# Reading an Antibody Interface, Edit by Edit

The starting design is an antibody Fv that sits against a mostly helical patch of its target, a two-component hybrid sensor and regulator from Alcanivoracaceae, possibly represented here by a single domain.

Target sequence: MEHLPVLDTALVAELRDIMGQDYPMLVAAWRRDATQRLEELTGARQADNREALRRAAHTLKGSSSNLGAARVAGLCALLEQKTMSLSEVEIDSCLVAIDTAVSEAGDALQSTLD

Starting design: VH: QVQLQESGPGLVKPSETLSLTCTVSGFSLSRYLWHWVRQAPGKGLEWLGVIIHGFEPIYNTPFTSRLTISVDTSKNQFSLKLSSVTAADTAVYYCARPYKGYFDHWGQGTLVTVSS VL: EIVLTQSPDFQSVTPKEKVTITCRASQSIKKYLHWYQQKPDQSPKLLIKHADELDSGIPSRFSGSGSGTDFTLTINSLEAEDAATYYCQQSNNMPRTFGQGTKLEIK

Folding the sequences together gives this model.
């Protein structure tokens, strides 16, 4: 999961082709969704609410898979699957990794707009 | 080959919820924009909304309070629910797939009549 | 929301005439305007994409032109089978919008 590329370049190329003029809107929509999901993950962690962590990870996994942000999707899948069994330190490490992957995907997606 | 097929009840009573399903074959639902369009008898085409799996739907303004579009990837289907219907909601309902903004695939359409 | 206004709403036409249908957008939609033909009891059929690109299999008597706010569909020598309703649709913005339609009938 963590070894996945930042972007699934074949899927991104397919989406750019199919979406045409709508592609920048889709990238912007993903950035807004990712920002909101990161806020939800942080809030759920502060509230010690593992079910809320799992739900936010599930949502971000879905949107990221559909857009080709493969590394984000992989990390979210791991958190979704293992939320109930991970230690607090391991959850914190996973949240940092997800935050980093979102930033990496955002920069990579921005480059596809130029 | 991609095919889209609308299904659902042809008759709905006023004030109830209209519910339709579009079954997609020959292509994965999770990778595209999926649209609903309708046409009242003798009237023009009216765009209802769009969904990509994993993102919030976008609805045409008059329908934002009554319309829900959702996806079931396990069945490769997406659905439309329109609440509080009146006779004005009688129409042929189409599902459609875009390519670069134009609709290159349409379902056959299904007539829904709102009547007592 | 981008409003598309078609002209005329209705036209009775003679075979072999040149027919022109216009679509005006309430703001610039660049080239992101598409034309459909619809016959009774059928789904819409794509004719022209991105203002001026003829879809595969569409007869060459159909053509499209325009950009920005003013667009035209032309049928250069009308045939009886072209009696139908024609719609423009924009894809520059969400929500997507259609023109109100232009109905062509044969005299």
């Amino acid at each position: 999961m963590e070894h996945l590329p930042v972007l699934d370049t074949a899927l991104v190329a397919e989406l750019r082709d199919i979406m045409g003029q709508d592609y920048p809107m889709l990238v912007a929509a993903w950035r807004r969704d990712a920002t909101q999901r990161l806020e939800e993950l942080t809030g759920a962690r502060q509230a010690d609410n593992r079910e809320a962590l799992r739900r936010a990870a599930h949502t971000l996994k879905g949107s990221s898979s559909n857009l080709g942000a493969a590394r984000v999707a992989g990390l979210c899948a791991l958190l979704e699957q293992k939320t109930m069994s991970l230690s607090e330190v391991e959850i914190d490490s996973c949240l940092v990794a997800i935050d980093t992957a979102v930033s990496e995907a955002g920069d990579a997606l921005q480059s596809t707009l130029d | 080959q991609v095919q889209l097929q609308e299904s659902g009840p042809g008759l709905v009573k006023p004030s109830e919820t209209l519910s339709l399903t579009c079954t997609v074959s020959g292509f994965s639902l999770s990778r595209y924009l999926w649209h609903w369009v309708r046409q009242a008898p003798g009237k023009g085409l009216e765009w209802l909304g769009v969904i990509i799996h994993g993102f919030e739907p976008i609805y045409n303004t008059p329908f934002t309070s009554r319309l829900t579009i959702s996806v079931d990837t396990s069945k490769n289907q997406f659905s439309l629910k329109l609440s509080s219907v009146t006779a004005a909601d009688t129409a042929v309902y189409y599902c459609a797939r875009p390519y670069k903004g134009y609709f290159d695939h349409w379902g056959q359409g299904t007539l829904v009549t709102v009547s007592s | 929301e981008i409003v598309l206004t078609q002209s005329p709403d209705f036209q009775s036409v003679t075979p072999k005439e040149k027919v022109t249908i216009t679509c005006r957008a309430s703001q610039s939609i660049k080239k992101y305007l598409h034309w459909y033909q619809q016959k009774p009891d059928q789904s819409p059929k794509l004719l022209i994409k991105h203002a001026d690109e003829l879809d595969s299999g569409i007869p060459s008597r159909f053509s499209g032109s325009g950009s920005g706010t003013d667009f035209t569909l032309t049928i250069n020598s009308l045939e009886a089978e072209d009696a139908a309703t024609y719609y423009c649709q924009q894809s520059n913005n969400m929500p997507r919008t259609f023109g109100q339609g232009t109905k062509l009938e044969i005299k």

HC and LC denote the binder's heavy and light chains, each numbered sequentially. All structures and outcomes here come from computation, not from measurement.

In CDR-H1, HC Arg31 forms a salt bridge with target Glu14, while HC Tyr32 and Leu33 rest on target Ile18 and Met19. In CDR-H2, HC His53 meets target Asn66, and HC Phe55 lies against target Leu26, Ala29, Trp30 and Ser63. HC Tyr99 and Lys100, in CDR-H3, hold target Asp17 and Ile18, and the light chain reaches target Gln21 and Asp22.

## 1. LC Tyr32

Is leucine in place of LC Tyr32 likely to make the binder stickier? No, predicted binding is about unchanged, and the starting design remains the working design.

Tyrosine both leans on target Gln21 and hydrogen-bonds to it. Leucine keeps only the packing, which suggests that the hydrogen bond contributes little.

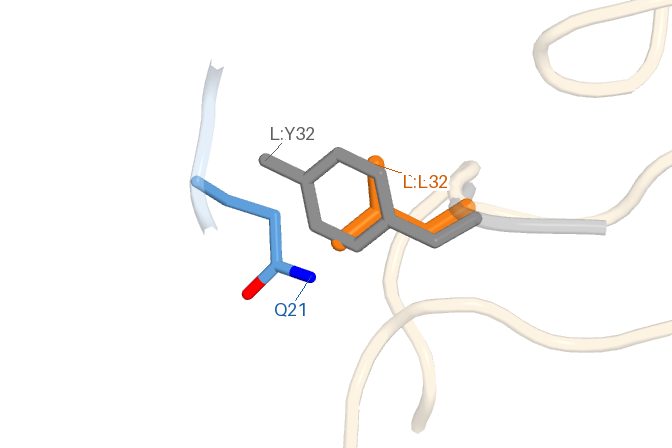
Leucine in place of LC Tyr32 beside target Gln21, with the old side chain gray, the new one orange and the target blue. Each close-up shows one of several predicted models, with close polar atoms joined by dashes; the text goes by what most predictions agree on, which may be fewer bonds.

## 2. HC His53 and LC Tyr32

How would you classify a candidate with asparagine in place of HC His53 and histidine in place of LC Tyr32? It is predicted to be neutral, and neither edit is kept.

Asparagine retains the backbone hydrogen bond to target Asn66 but gives up the ring's packing there. The new histidine, polar and aromatic like tyrosine, preserves both kinds of contact with target Gln21.

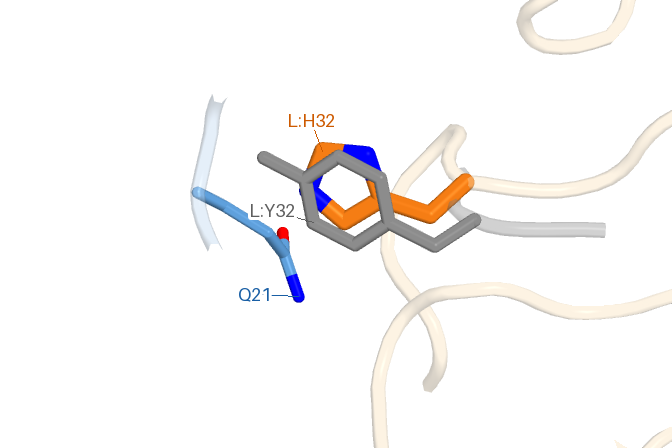
Histidine in place of LC Tyr32, beside target Gln21.

## 3. HC His53 and LC Arg96

Are serine in place of HC His53 and histidine in place of LC Arg96 harmful or helpful? Neither; the pair is computed to be roughly neutral, so the working design stands.

Serine also keeps the backbone bond to target Asn66 without the packing. Histidine trades arginine's salt bridge with target Asp22 for a hydrogen bond, so a polar partner may be enough for that carboxylate.

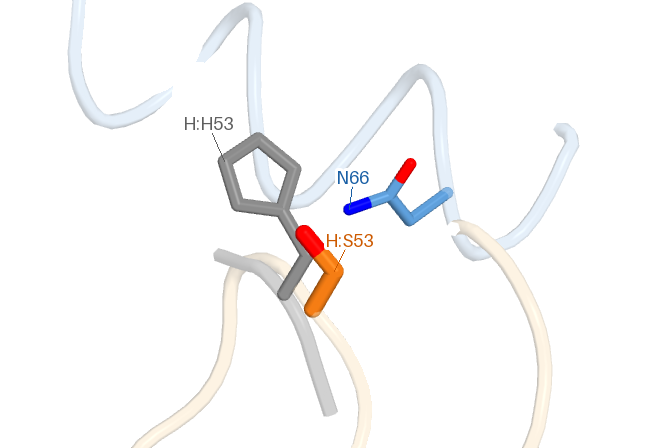
Serine in place of HC His53, beside target Asn66.

## 4. HC Arg31 and Tyr99

Do methionine in place of HC Arg31 and lysine in place of HC Tyr99 reduce affinity? Yes, predicted affinity falls sharply, and both are discarded.

Methionine still touches target Leu11 but cannot form the salt bridge to Glu14. Lysine loses tyrosine's hydrogen bond and packing at target Asp17 and only grazes Ile18. Elsewhere, LC Ser91 replaces LC Tyr32 in bonding to target Gln21, and LC Met94 settles on target Met25. Either edit, or both, could explain the drop.

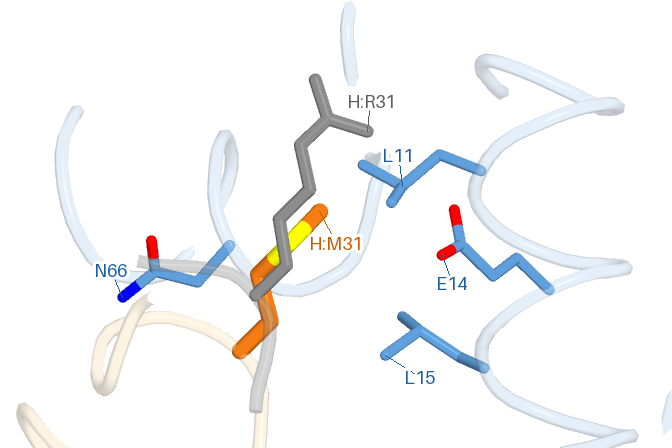
Methionine in place of HC Arg31, with target Leu11, Glu14, Leu15 and Asn66.

## 5. LC Met94

Is proline in place of LC Met94 likely to make the binder stickier? No, it is predicted to be far less sticky, and methionine stays.

Methionine only brushes target Asp22 and Met25, and the candidate cannot be placed reliably on the target, so contacts offer no explanation. Proline restricts the backbone and may distort CDR-L3.

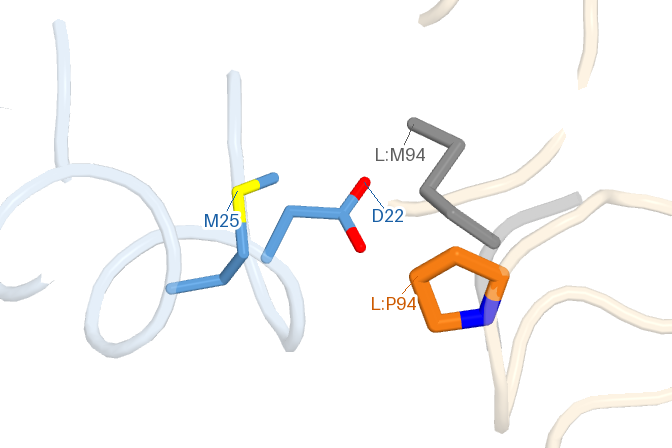
Proline in place of LC Met94, laid onto the earlier design's pose near target Asp22 and Met25.

## 6. HC Pro98

Is tyrosine in place of HC Pro98 affinity-enhancing, affinity-reducing or neutral? Affinity-reducing, by prediction, so it is set aside.

Proline hardly reaches target Ile18, whereas tyrosine hydrogen-bonds to target Asp22, and LC Met94 gains packing against target Met25. These gains do not explain the decline. Perhaps proline helps shape CDR-H3, or the larger ring is hard to accommodate.

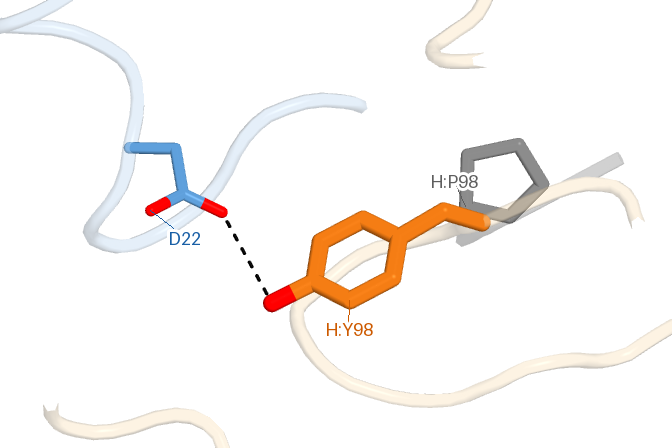
Tyrosine in place of HC Pro98, beside target Asp22.

## 7. HC Ser30 and Lys100

Do leucine in place of HC Ser30 and tyrosine in place of HC Lys100 help or harm the complex? They are predicted to harm it badly, and neither is kept.

Serine merely skims target Asn66, but lysine lies along target Asp17, pairs with its charge and makes a backbone-to-backbone hydrogen bond with Ile18. The candidate has no dependable pose, so its contacts are unknown and the blame cannot be divided.

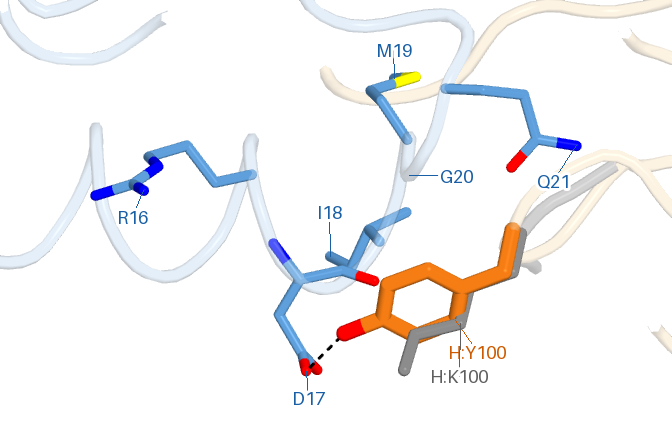
Tyrosine in place of HC Lys100, with target Arg16 through Gln21.

## 8. HC His53 and LC Met94

Do aspartate in place of HC His53 and phenylalanine in place of LC Met94 reduce affinity? No, predicted affinity increases, and both edits enter the working design.

Aspartate keeps the backbone bond to target Asn66 and adds a further hydrogen bond, as suits a carboxylate facing an amide. Phenylalanine presses against target Asp22 and Met25, which methionine scarcely reaches. Either edit could supply the gain, which comes even though LC Tyr32 loses its hydrogen bond to target Gln21.

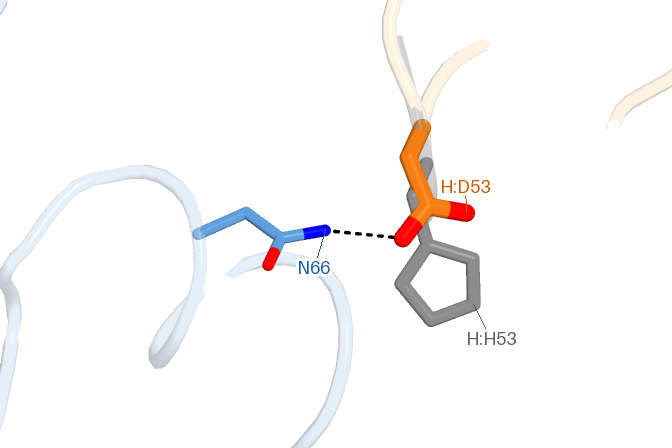
Aspartate in place of HC His53, beside target Asn66.

## 9. LC Asn92

Should glutamate in place of LC Asn92 make the binder stickier? No, binding is expected to stay about the same, and asparagine remains.

Asparagine makes a backbone hydrogen bond to target Gln21, while glutamate has only glancing contact. Again, an individual bond to Gln21 appears dispensable.

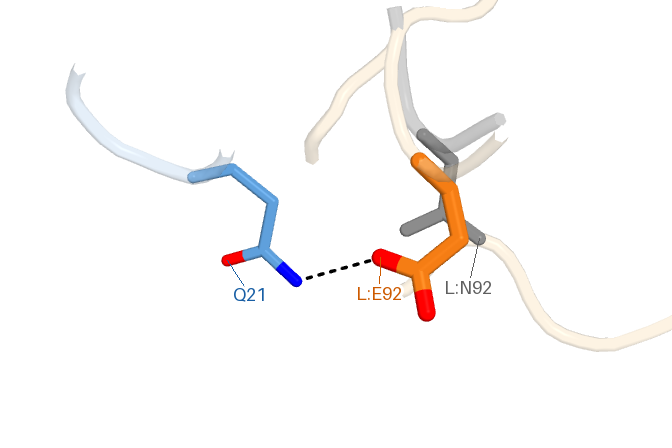
Glutamate in place of LC Asn92, beside target Gln21.

## 10. LC Asn93 and Arg96

How would you classify aspartate in place of LC Asn93 together with glutamate in place of LC Arg96? The pair is predicted to be strongly affinity-reducing and is dropped.

LC position 93 goes from faint contact with target Gln21 to no consistent contact. At LC position 96, the salt bridge gives way to a negative charge near target Asp22. Repulsion is the likeliest cause, although that edit is not tested alone.

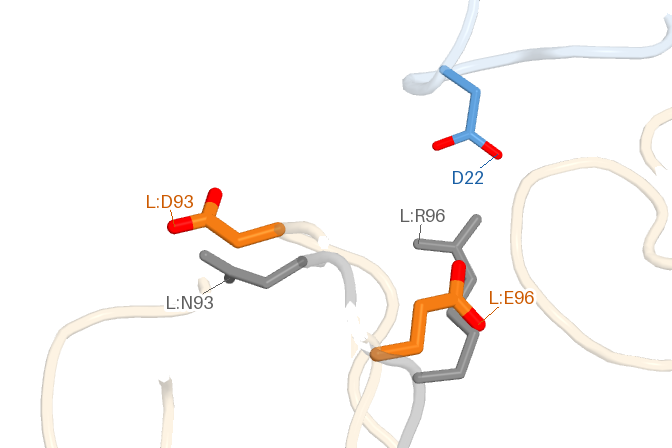
Glutamate in place of LC Arg96 and aspartate in place of LC Asn93, with target Asp22.

## 11. HC Lys100 and LC Asn92

Are glutamine in place of HC Lys100 and aspartate in place of LC Asn92 harmful or helpful? Neither, as modelled, and the working design is unchanged.

Glutamine loses the salt bridge to target Asp17 but hydrogen-bonds to its side chain and backbone, which may compensate. The backbone bond to target Ile18 survives, as does that from LC position 92 to target Gln21.

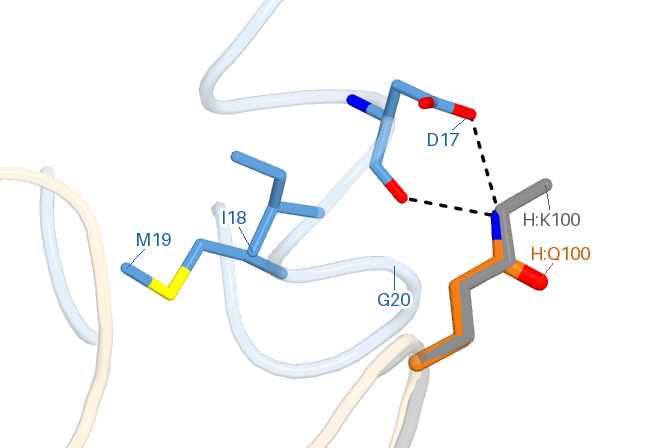
Glutamine in place of HC Lys100, with target Asp17 through Gly20.

## 12. HC Arg31 and Asp53

Does tyrosine in place of both HC Arg31 and HC Asp53 reduce affinity? Yes, computed affinity decreases, so neither edit is adopted.

Arginine here lies against target Leu11, Glu14 and Leu15 and forms its salt bridge; its replacement finds no lasting contact. The other tyrosine rests on target Asn66 without aspartate's hydrogen bonds, and HC Tyr32 loses its packing against target Ile18. Lost polar pairing at either site may matter.

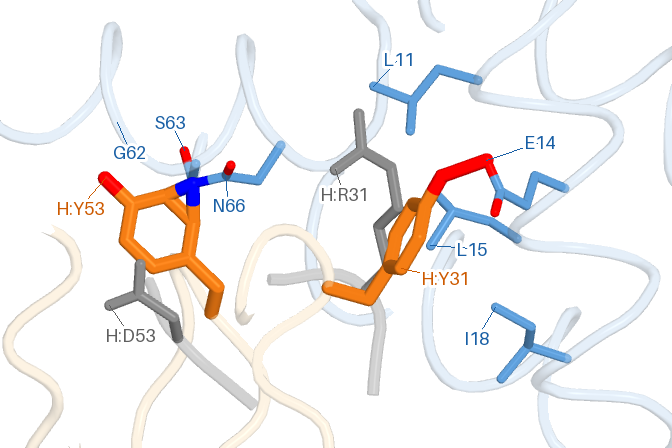
Tyrosines in place of HC Arg31 and Asp53, with target residues including Leu11, Glu14, Leu15 and Asn66.

## 13. HC Ser30 and Leu33

Are threonine in place of HC Ser30 and methionine in place of HC Leu33 likely to make the binder stickier? Yes, it is predicted to be stickier, and both are carried forward.

The contacts do not show why. Threonine grazes target Asn66 as serine does, and methionine meets target Met19 and Asp22 as leucine does. Flexible methionine may fit more closely, but neither edit can claim the credit alone.

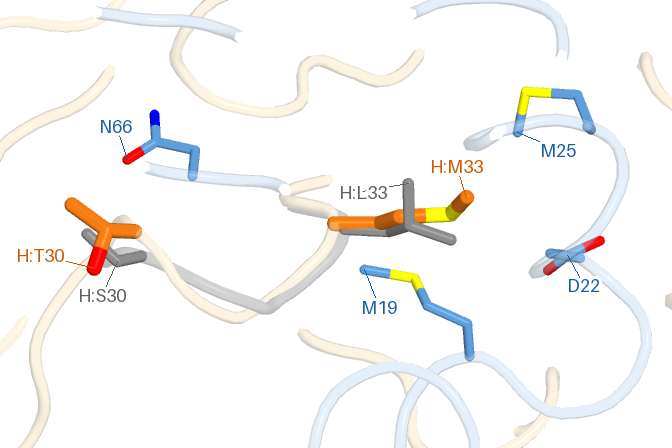
Methionine in place of HC Leu33 and threonine in place of HC Ser30, with target Met19, Asp22, Met25 and Asn66.

## 14. HC Lys100

Is arginine in place of HC Lys100 affinity-enhancing, affinity-reducing or neutral? The prediction is neutral, and lysine stays.

Arginine preserves the salt bridge to target Asp17 and the backbone bond to Ile18. It exchanges packing against Asp17 for a bond to that residue's backbone and contact with target Gly20, apparently an even trade.

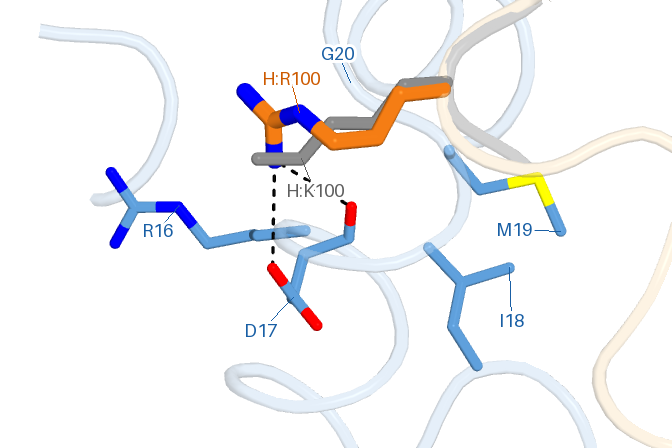
Arginine in place of HC Lys100, with target Arg16 through Gly20.

## 15. HC Gly54

Is serine in place of HC Gly54 harmful or helpful? Harmful, according to the prediction, so glycine is retained.

Glycine lightly touches target Ser63 and Asn66; serine holds no steady contact. Around it, HC Asp53 loses its backbone bond to target Asn66, HC Ile52 shifts from target Leu26 to Met25, and HC Phe55 picks up target Asp33. Glycine may allow a loop shape that serine disfavors.

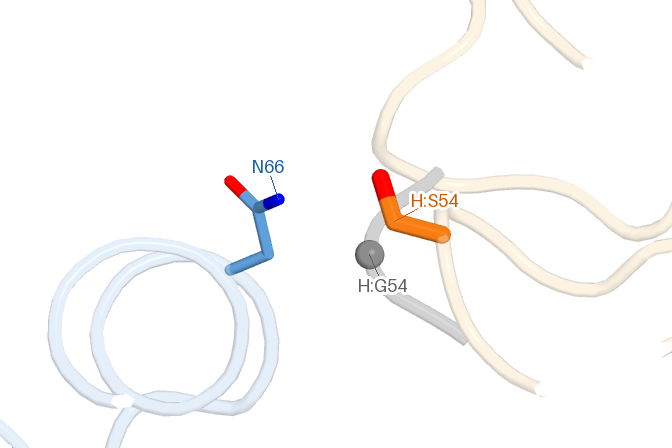
Serine in place of HC Gly54, beside target Asn66.

## 16. HC Phe55 and Lys100

Do threonine in place of HC Phe55 and histidine in place of HC Lys100 reduce affinity? Yes, modelled affinity drops steeply, and both are rejected.

Threonine keeps contact with target Ala29 but loses Leu26, Trp30 and Ser63. Histidine touches target Asp17 and Gly20 and bonds to the backbones of Asp17 and Ile18, but lacks the salt bridge; HC Tyr99 also stops packing against Asp17. Since glutamine manages without that bridge, the missing phenyl ring is the stronger suspect, though unproven.

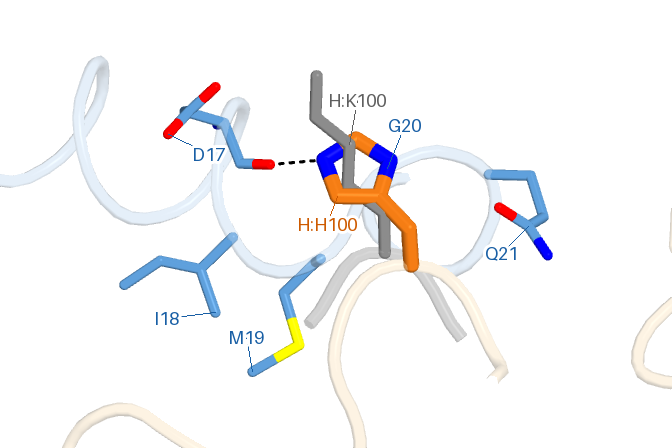
Histidine in place of HC Lys100, with target Asp17 through Gln21.

## 17. HC Gly54 and Tyr99

Are serine in place of HC Gly54 and histidine in place of HC Tyr99 likely to make the binder stickier? No, it is predicted to be much less sticky, and the working design stands.

With serine, HC Asp53 again loses its backbone bond to target Asn66. Histidine stays on target Ile18 but gives up tyrosine's hydrogen bond and packing at Asp17. New contacts elsewhere with target Leu15, Met25 and Asp33 evidently do not compensate. Serine alone costs less, suggesting that losing tyrosine adds harm.

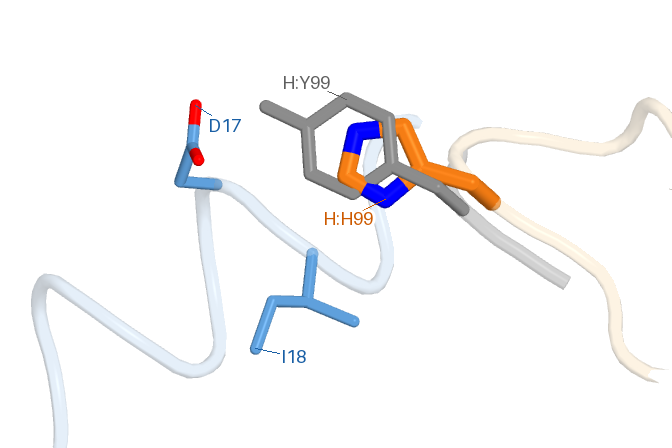
Histidine in place of HC Tyr99, with target Asp17 and Ile18.

## 18. HC Ile52

How would you classify phenylalanine in place of HC Ile52? It is predicted to be affinity-enhancing and joins the working design.

Isoleucine rests on target Leu26, whereas phenylalanine also reaches Leu15, Met19 and Asn66. HC Thr30 now packs against target Asn66, and HC Phe55 exchanges target Leu26 for Leu67. The larger ring probably fills this mostly hydrophobic surface better.

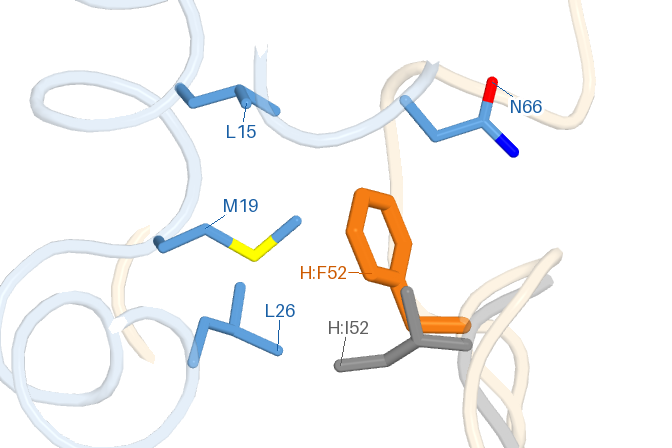
Phenylalanine in place of HC Ile52, with target Leu15, Met19, Leu26 and Asn66.

## What does this target want?

The best design overall carries HC Thr30, Met33, Phe52 and Asp53 with LC Phe94. Its interface is modelled confidently, and it is predicted to bind far better than the starting design.

Final design: VH: QVQLQESGPGLVKPSETLSLTCTVSGFSLTRYMWHWVRQAPGKGLEWLGVIFDGFEPIYNTPFTSRLTISVDTSKNQFSLKLSSVTAADTAVYYCARPYKGYFDHWGQGTLVTVSS VL: EIVLTQSPDFQSVTPKEKVTITCRASQSIKKYLHWYQQKPDQSPKLLIKHADELDSGIPSRFSGSGSGTDFTLTINSLEAEDAATYYCQQSNNFPRTFGQGTKLEIK

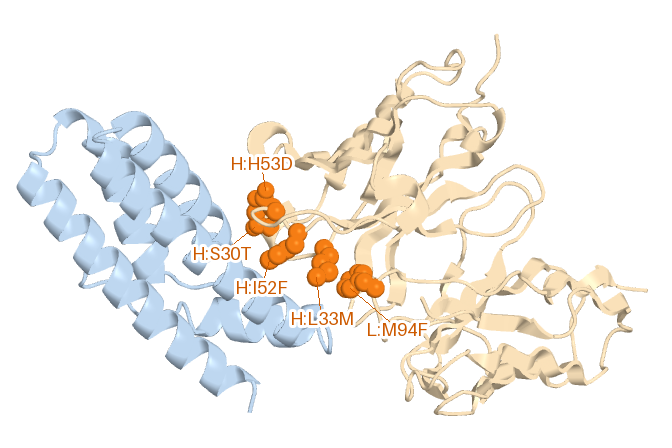
The final complex, with the target pale blue, the binder pale orange and side chains that differ from the start as orange spheres.

The predictions favor broad hydrophobic cover of target Leu15, Met19, Leu26, Trp30 and Leu67, supplied by HC Phe52, Phe55 and Met33. They also favor LC Phe94 against target Asp22 and Met25, and HC Asp53 bonding to target Asn66, with HC Thr30 alongside. Of the retained edits, only HC Phe52 shows its benefit in isolation.

Around that core, they favor partners for the target's acids: HC Arg31 for Glu14, HC Tyr99 for Asp17, and arginine or histidine at LC position 96 for Asp22. HC position 100, also facing Asp17, accepts a long, flexible hydrogen-bond donor, whether lysine, arginine or glutamine. LC positions 32 and 92, near target Gln21, appear forgiving.

The predictions argue against a negative charge at LC position 96, proline at LC position 94 and, less certainly, aromatic rings at HC position 100. They also favor keeping HC Gly54 and Pro98, which hardly touch the target but may shape the loops that do.